# Side-chain changes in a minibinder against a Rufibacter DUF86 protein

The target is a DUF86 domain-containing protein from Rufibacter.

Target sequence: MRNKQGDVQRLQHIADAISDIEAFTKGVTFDSFSSNRMMVLACVKCFEIIGEAAGHLSEETKAEYTSIDWRNVKAFRNLMVHEYFKVSDRLVWQIIESNLPDLKRVVAKAIAALNTNLD

Starting binder: MSAEELKRILSRLIVELLEMVARAANGGEPIDEEEVRRLIRRIERVADEYDDEAEREAARRRR

Structure prediction before any mutation:
Amino acid sequence: MRNKQGDVQRLQHIADAISDIEAFTKGVTFDSFSSNRMMVLACVKCFEIIGEAAGHLSEETKAEYTSIDWRNVKAFRNLMVHEYFKVSDRLVWQIIESNLPDLKRVVAKAIAALNTNLD
Amino acid sequence: MSAEELKRILSRLIVELLEMVARAANGGEPIDEEEVRRLIRRIERVADEYDDEAEREAARRRR
Repeated sequence: MRNKQGDVQRLQHIADAISDIEAFTKGVTFDSFSSNRMMVLACVKCFEIIGEAAGHLSEETKAEYTSIDWRNVKAFRNLMVHEYFKVSDRLVWQIIESNLPDLKRVVAKAIAALNTNLD
Repeated sequence: MSAEELKRILSRLIVELLEMVARAANGGEPIDEEEVRRLIRRIERVADEYDDEAEREAARRRR
């Protein structure tokens, strides 16, 4: 039986990293994003945290929230750190726009559900 | 092609890219590195086209 308390902490790490990406990119255009190497690297680091935490989620939690393909969340981190693919600022930006909102919503729901069950 | 259609294509291409990487990482078929790089370039081209088309559509609505 997996440790639900451990999953809450992993989901919280994901939520915090998403919040950081949103704070970094609030009101930012792609041109501003791509011109700011520190912002890009900070977002990449946040995606590494997200993917690492997602890879450690229990199978039970992943099976409950199938609207997110958790394999793809971990794959995004693997893509970011793999030197051969040379992930560009443009690709990082598009994944923020395409994937982050749904992940945020599901993670918030999962945290709320797990906290209710633990209380 | 409309900005809305381009946005849907981008979302689909990103999912396709992530699925390729996930299959290789999970012990599936060996990754086709050239195909992944081509898909990344295609995503970037479509993203540029989306930005251009979205700007043109916004300008038309302001008139």

All structures and binding changes below are computational predictions, not measurements.

## Step 1

With Ile14→Leu, Asn26→Thr and Glu44→Thr, the binder is predicted to grip the target less well than the starting design. No reliable pose emerges. Originally, Ile14 rests on target Gln94 and Ile95, while Glu44 hydrogen-bonds to target Ser88, a bond that threonine may be too short to make.

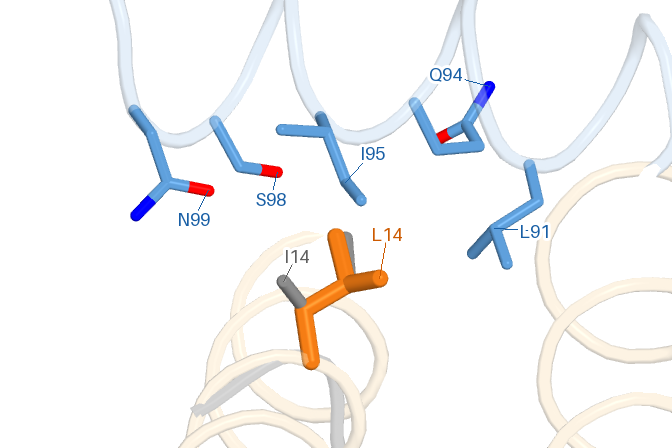
Ile14→Leu overlaid on the earlier pose near target Gln94 and Ile95, with the old side chain gray, the new orange and target residues blue. Throughout, dashed lines are the polar contacts of just the one model drawn; a bond that most other predictions lack is treated as absent in the text.

## Step 2

The Val21→Met, Val36→Ala, Glu44→Asp variant's predicted affinity decreases, and its placement is uncertain. The original valines lie against target Ala75 and Phe85, respectively. Methionine may crowd the first contact, while alanine may underfill the second.

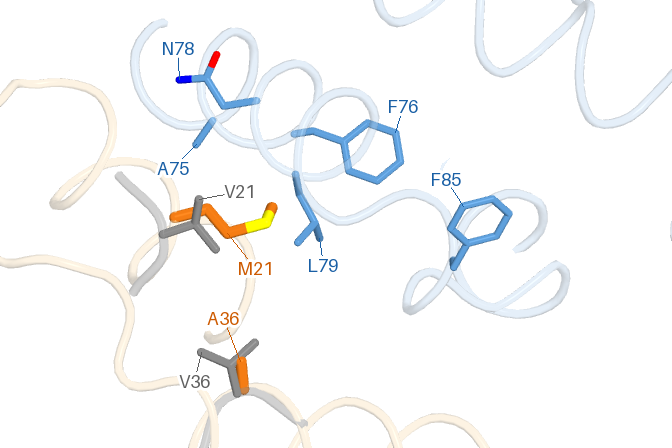
Val21→Met and Val36→Ala with target Ala75, Leu79 and Phe85.

## Step 3

Val15→Ala, Glu19→Asp and Ile43→Arg bring a loss in predicted binding, with no dependable pose. Ile43, on the binder's second helix, normally touches target Leu91, a nonpolar neighbor that probably suits a charged arginine poorly.

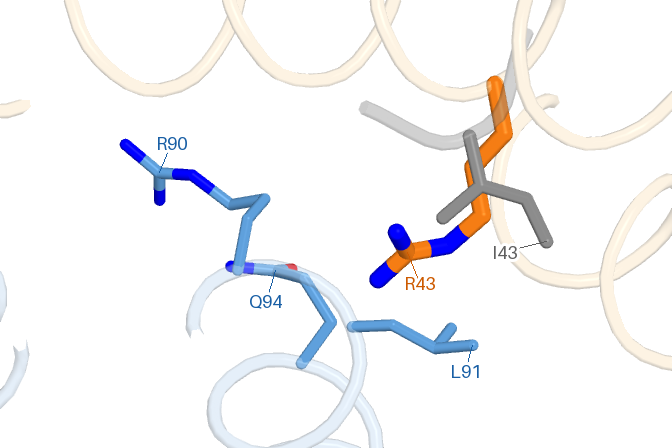
Ile43→Arg overlaid on the earlier pose near target Arg90, Leu91 and Gln94.

## Step 4

When Val21→Glu, Glu33→Arg and Ile40→Ala are modeled, the complex is destabilized and its geometry is unresolved. Plausible costs are a charge beside target Ala75 and the removal of Ile40's packing against target Leu91.

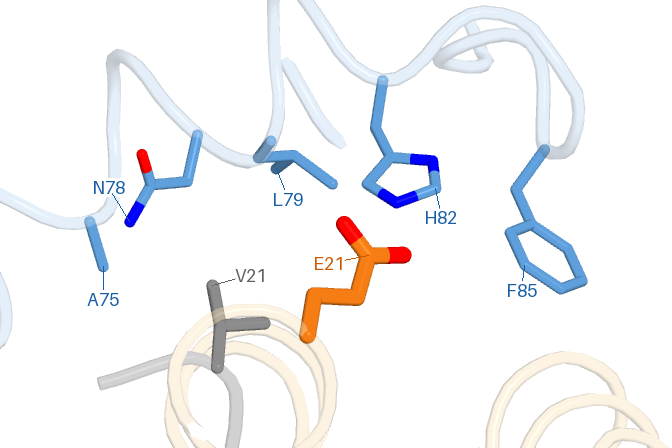
Val21→Glu with target Ala75, Leu79 and Phe85.

## Step 5

The Ile40→Asp, Ile43→Glu, Asp51→Asn variant is expected to bind less strongly. It cannot be placed reliably. Acids replace both isoleucines covering target Leu91, and binder residue 51 loses the charge that paired with target Arg90. The starting design remains the best so far.

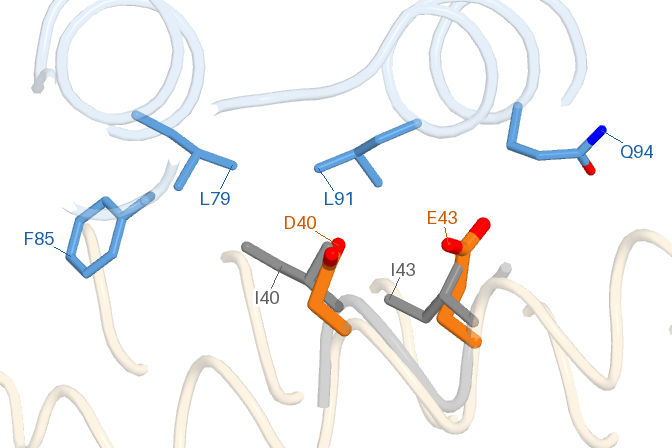
Ile40→Asp and Ile43→Glu overlaid on the earlier pose near target Leu79, Leu91 and Gln94.

## Step 6

Modeled with Ser11→Lys, Ala22→Ser and Asn26→Asp, the design appears to be a stronger binder, and all three changes are kept. Ser22, on the first helix, adds hydrogen bonds to target Asn72 and the backbone of target Arg71. Asp26 only grazes target Arg71 and Lys74, though its charge complements theirs. Lys11, like the serine before it, just reaches target Ser98.

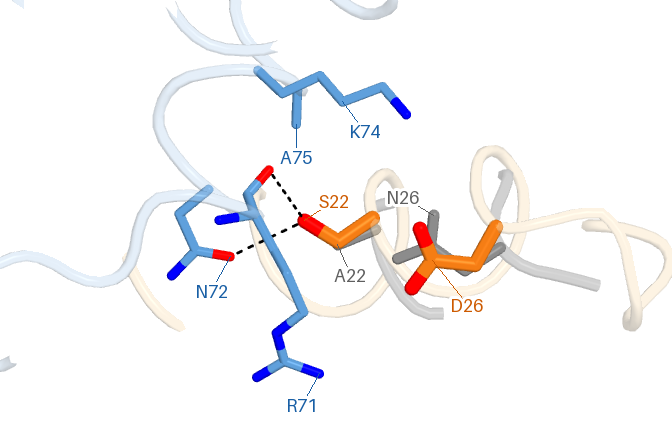
Ala22→Ser and Asn26→Asp with target Arg71, Asn72 and Lys74.

## Step 7

With Lys11→Arg, Val21→Asp and Ser22→Gln, the predicted grip is far worse than that of the best design so far. No convincing pose remains. Aspartate brings charge to the nonpolar contact with target Ala75, and glutamine may be too large for serine's place against target Arg71.

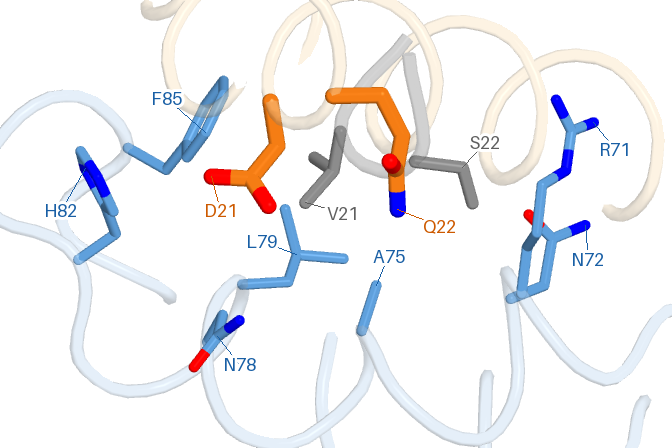
Val21→Asp and Ser22→Gln with target Arg71, Asn72 and Ala75.

## Step 8

The Ala25→Asp variant's predicted affinity increases, and the change is carried forward. Alanine makes only a glancing contact with target Asn78, whereas aspartate hydrogen-bonds to it. Since nothing else is changed, the gain belongs to this substitution, probably because a carboxylate pairs well with the asparagine amide.

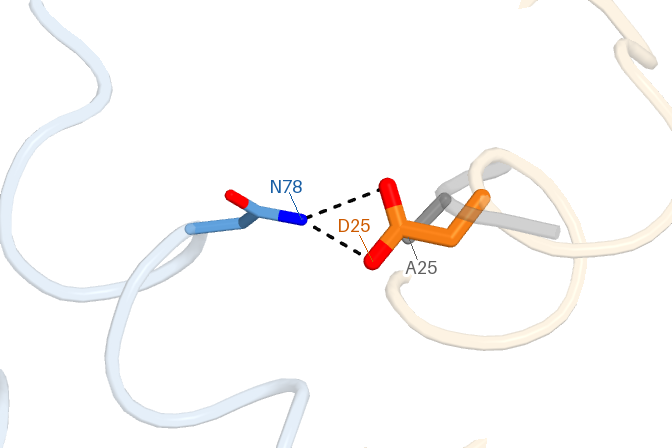
Ala25→Asp with target Asn78.

## Step 9

Leu39→Val, Ala47→Gly and Tyr50→Lys yield a gain in predicted binding and are retained. Tyr50 has no lasting contact, but Lys50 forms a salt bridge with target Glu97, despite lying near the positive target Arg90. Gly47 trades alanine's packing on target Arg90 and Gln94 for a backbone hydrogen bond to that arginine. Binder Leu10 and Ile43 now meet target Gln94, suggesting a closer fit. Position 39 stays out of steady contact.

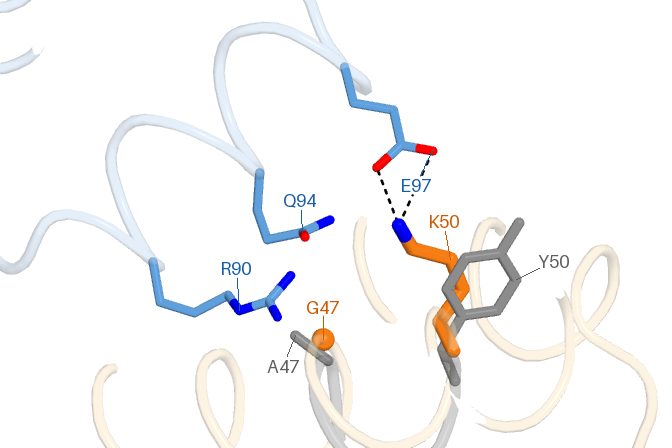
Ala47→Gly and Tyr50→Lys with target Arg90, Gln94 and Glu97.

## Step 10

When Leu17→Ile, Leu18→Val and Ile43→Asp are modeled, the complex is greatly destabilized and lacks a trustworthy pose. Leu17 had covered target Leu79 and Leu91, and Leu18 target Asn72, Ala75 and Phe76. Their β-branched replacements may fit this largely hydrophobic surface poorly, as may the acid at position 43.

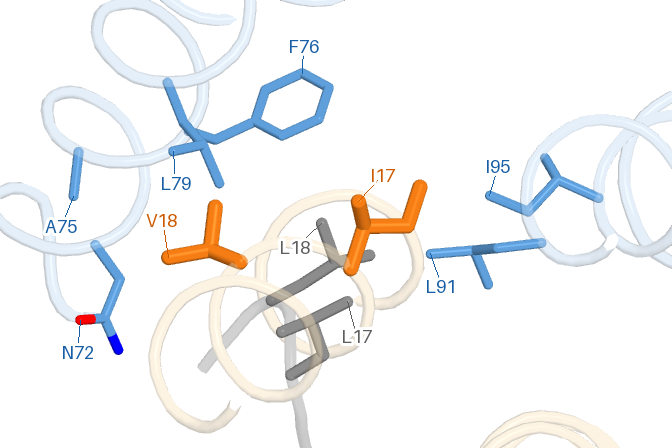
Leu17→Ile and Leu18→Val with target Phe76, Leu79 and Leu91.

## Step 11

The Ile14→Leu, Leu18→Phe, Arg23→Asp variant is expected to bind more strongly and becomes the best design so far. Phe18 keeps target Asn72 and Phe76, gives up Ala75, and extends to Leu79, Ile95 and Asn99, suggesting that the ring fills this site better. Leu14 preserves isoleucine's contacts. Asp23 only skirts target Arg71, but replaces a like charge with an opposite one. The individual contributions are not separated.

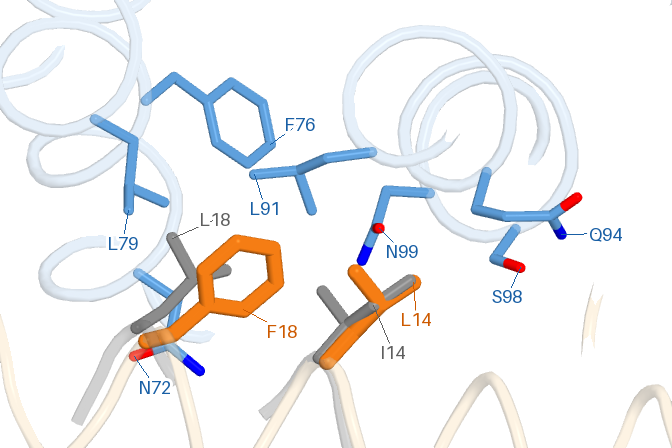
Ile14→Leu and Leu18→Phe with target Phe76, Leu79, Gln94 and Asn99.

## Step 12

Modeled with Ile43→Tyr alone, the design appears to be a much weaker binder, with no settled pose. Isoleucine sits against target Gln94, where the bulkier ring probably cannot fit. Together with the charged replacements, this suggests a need for a compact nonpolar side chain.

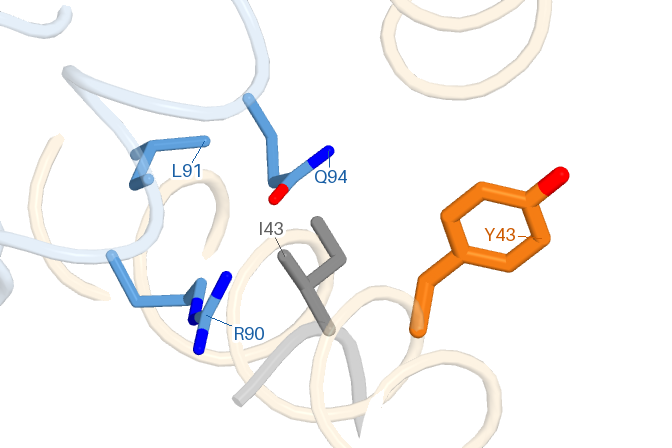
Ile43→Tyr overlaid on the earlier pose near target Arg90, Leu91 and Gln94.

## Step 13

With Asp25→Ala, Glu44→Gln and Lys50→Phe, the binder is predicted to hold the target far less well. Ala25 loses the hydrogen bond to target Asn78. Gln44 touches target Ser88 without hydrogen-bonding and leaves target Arg90. Phe50 forfeits the salt bridge to target Glu97. These polar losses probably add up.

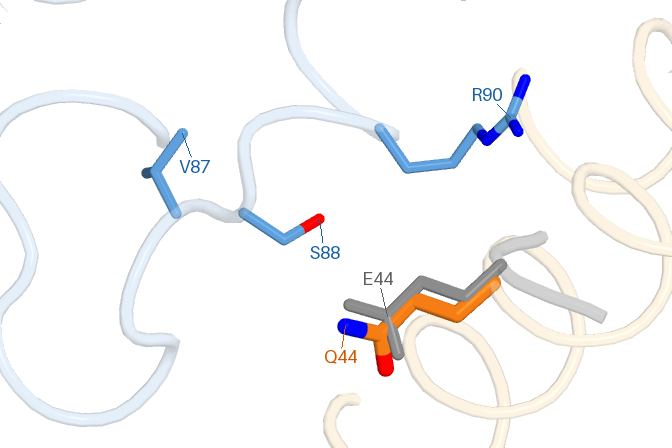
Glu44→Gln with target Val87, Ser88 and Arg90.

## Step 14

The Lys11→Leu, Ser22→Asn, Asp25→Gln variant's predicted affinity falls sharply. Leu11 loosens the contact with target Ser98, Asn22 swaps the bond to target Arg71's backbone for one to Asn72, and binder Phe18 loses target Asn99. Gln25 still hydrogen-bonds to target Asn78, so aspartate's charge or shorter length may also matter.

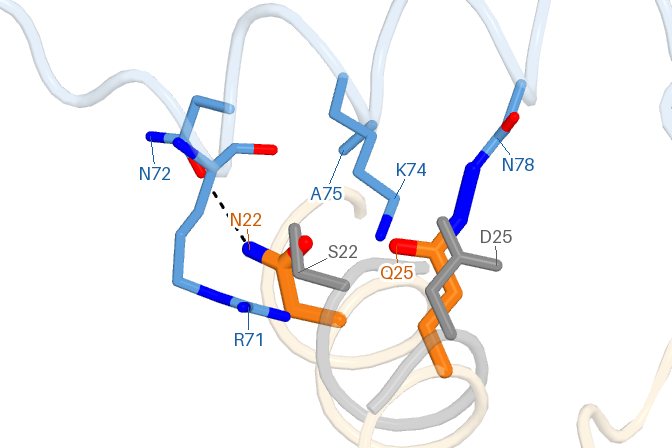
Ser22→Asn and Asp25→Gln with target Arg71, Asn72, Lys74 and Asn78.

## Step 15

Ser22→Ala, Gly27→Arg and Glu33→Arg improve predicted binding and are carried forward. Ala22 still rests on target Arg71, so serine's hydrogen bond appears dispensable. Arg33 lies against target Tyr84, as glutamate did, and Arg27 makes no persistent contact. These contacts do not explain the gain.

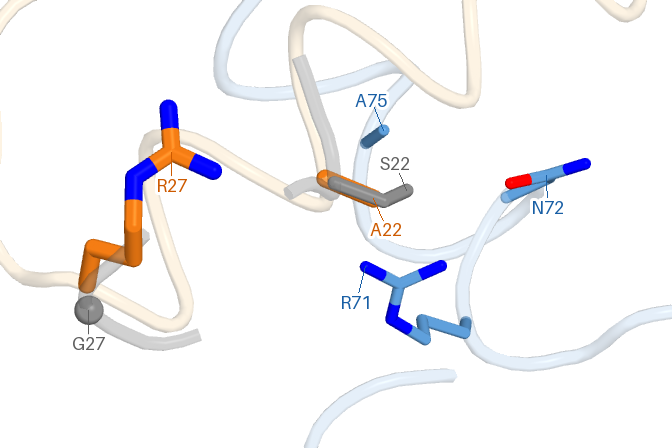
Ser22→Ala and Gly27→Arg with target Arg71, Asn72 and Ala75.

## Step 16

When Lys11→Met, Phe18→Tyr and Ala22→Val are modeled, the complex is strongly destabilized. Met11 and Val22 keep their predecessors' partners. Tyr18 gains target Ala75 but loses Asn99, and binder Asp23 loses the salt bridge it now makes with target Arg71 in the best design so far. The added hydroxyl or valine's bulk may displace the first helix.

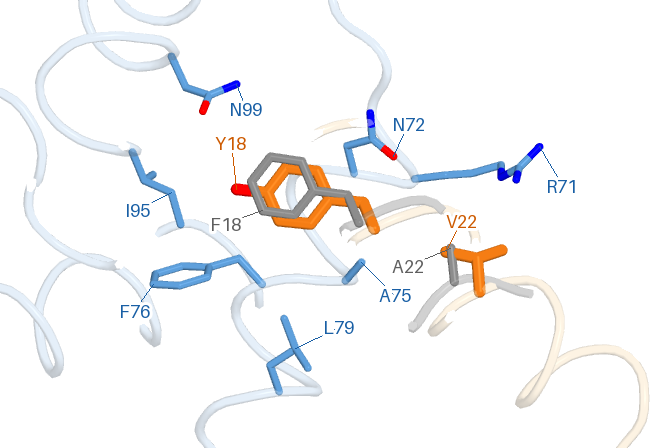
Phe18→Tyr and Ala22→Val with target Arg71, Ala75, Phe76 and Asn99.

## Step 17

The Asp23→Pro, Arg37→Pro, Asp51→His variant is expected to bind much less strongly. Pro23 loses the salt bridge to target Arg71, and His51 the one to target Arg90. Pro37 gives up a faint contact with target Tyr84. Each proline also falls within a binder helix, which it may distort.

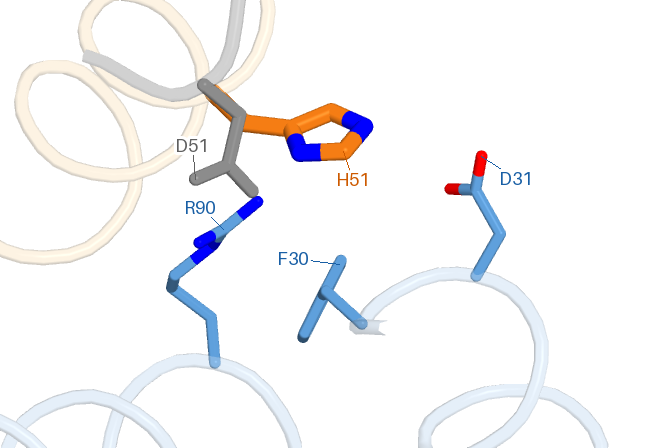
Asp51→His with target Phe30, Asp31 and Arg90.

## Step 18

Modeled with Glu19→Trp, the design appears to be a far weaker binder and has no reliable pose. Glu19 lies near the similarly charged target Asp69, so removing its charge might seem helpful. The known contacts do not account for the loss, although tryptophan's bulk may interfere.

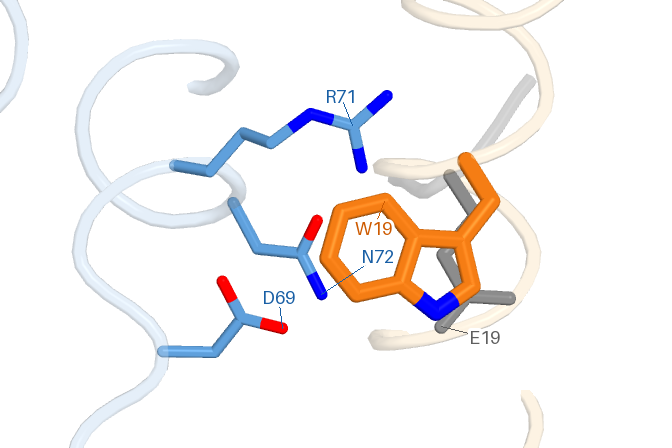
Glu19→Trp overlaid on the earlier pose near target Asp69, Arg71 and Asn72.

## What the predictions favor

The best design overall comes from step 15. It has a confidently modeled interface and is predicted to bind far better than the starting design.

Final binder: MSAEELKRILKRLLVELFEMVADADDRGEPIDREEVRRVIRRIERVGDEKDDEAEREAARRRR

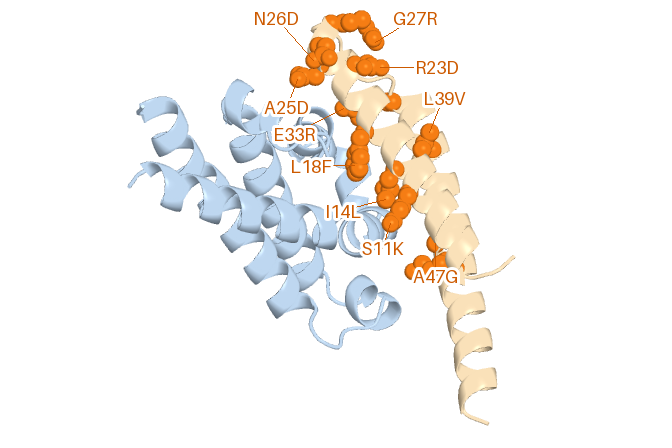
The final complex, with the target pale blue, the binder pale orange and side chains that differ from the start as orange spheres.

The predictions favor a hydrophobic center. Binder Leu14, Leu17, Phe18, Val21, Ile40 and Ile43 cover target Ala75, Phe76, Leu79, Leu91 and Ile95. An aromatic ring suits position 18, while position 43 seems to need a compact aliphatic residue and position 22 a small one, alanine or serine.

Around this center, complementary charges are favored. In the final model, binder Asp23 and Asp26 pair with target Arg71, and Asp25, the only gain isolated to one change, pairs with target Lys74. At the other end, binder Asp48 and Asp51 pair with target Arg90, Glu44 hydrogen-bonds to target Ser88, and Lys50 pairs with target Glu97.

The clearest changes to avoid are tyrosine at binder position 43 and tryptophan at 19. Evidence from combined changes also argues against charges at 21, 40 or 43, larger residues at 22, prolines within the helices, and removal of the acids at 25, 44 and 51.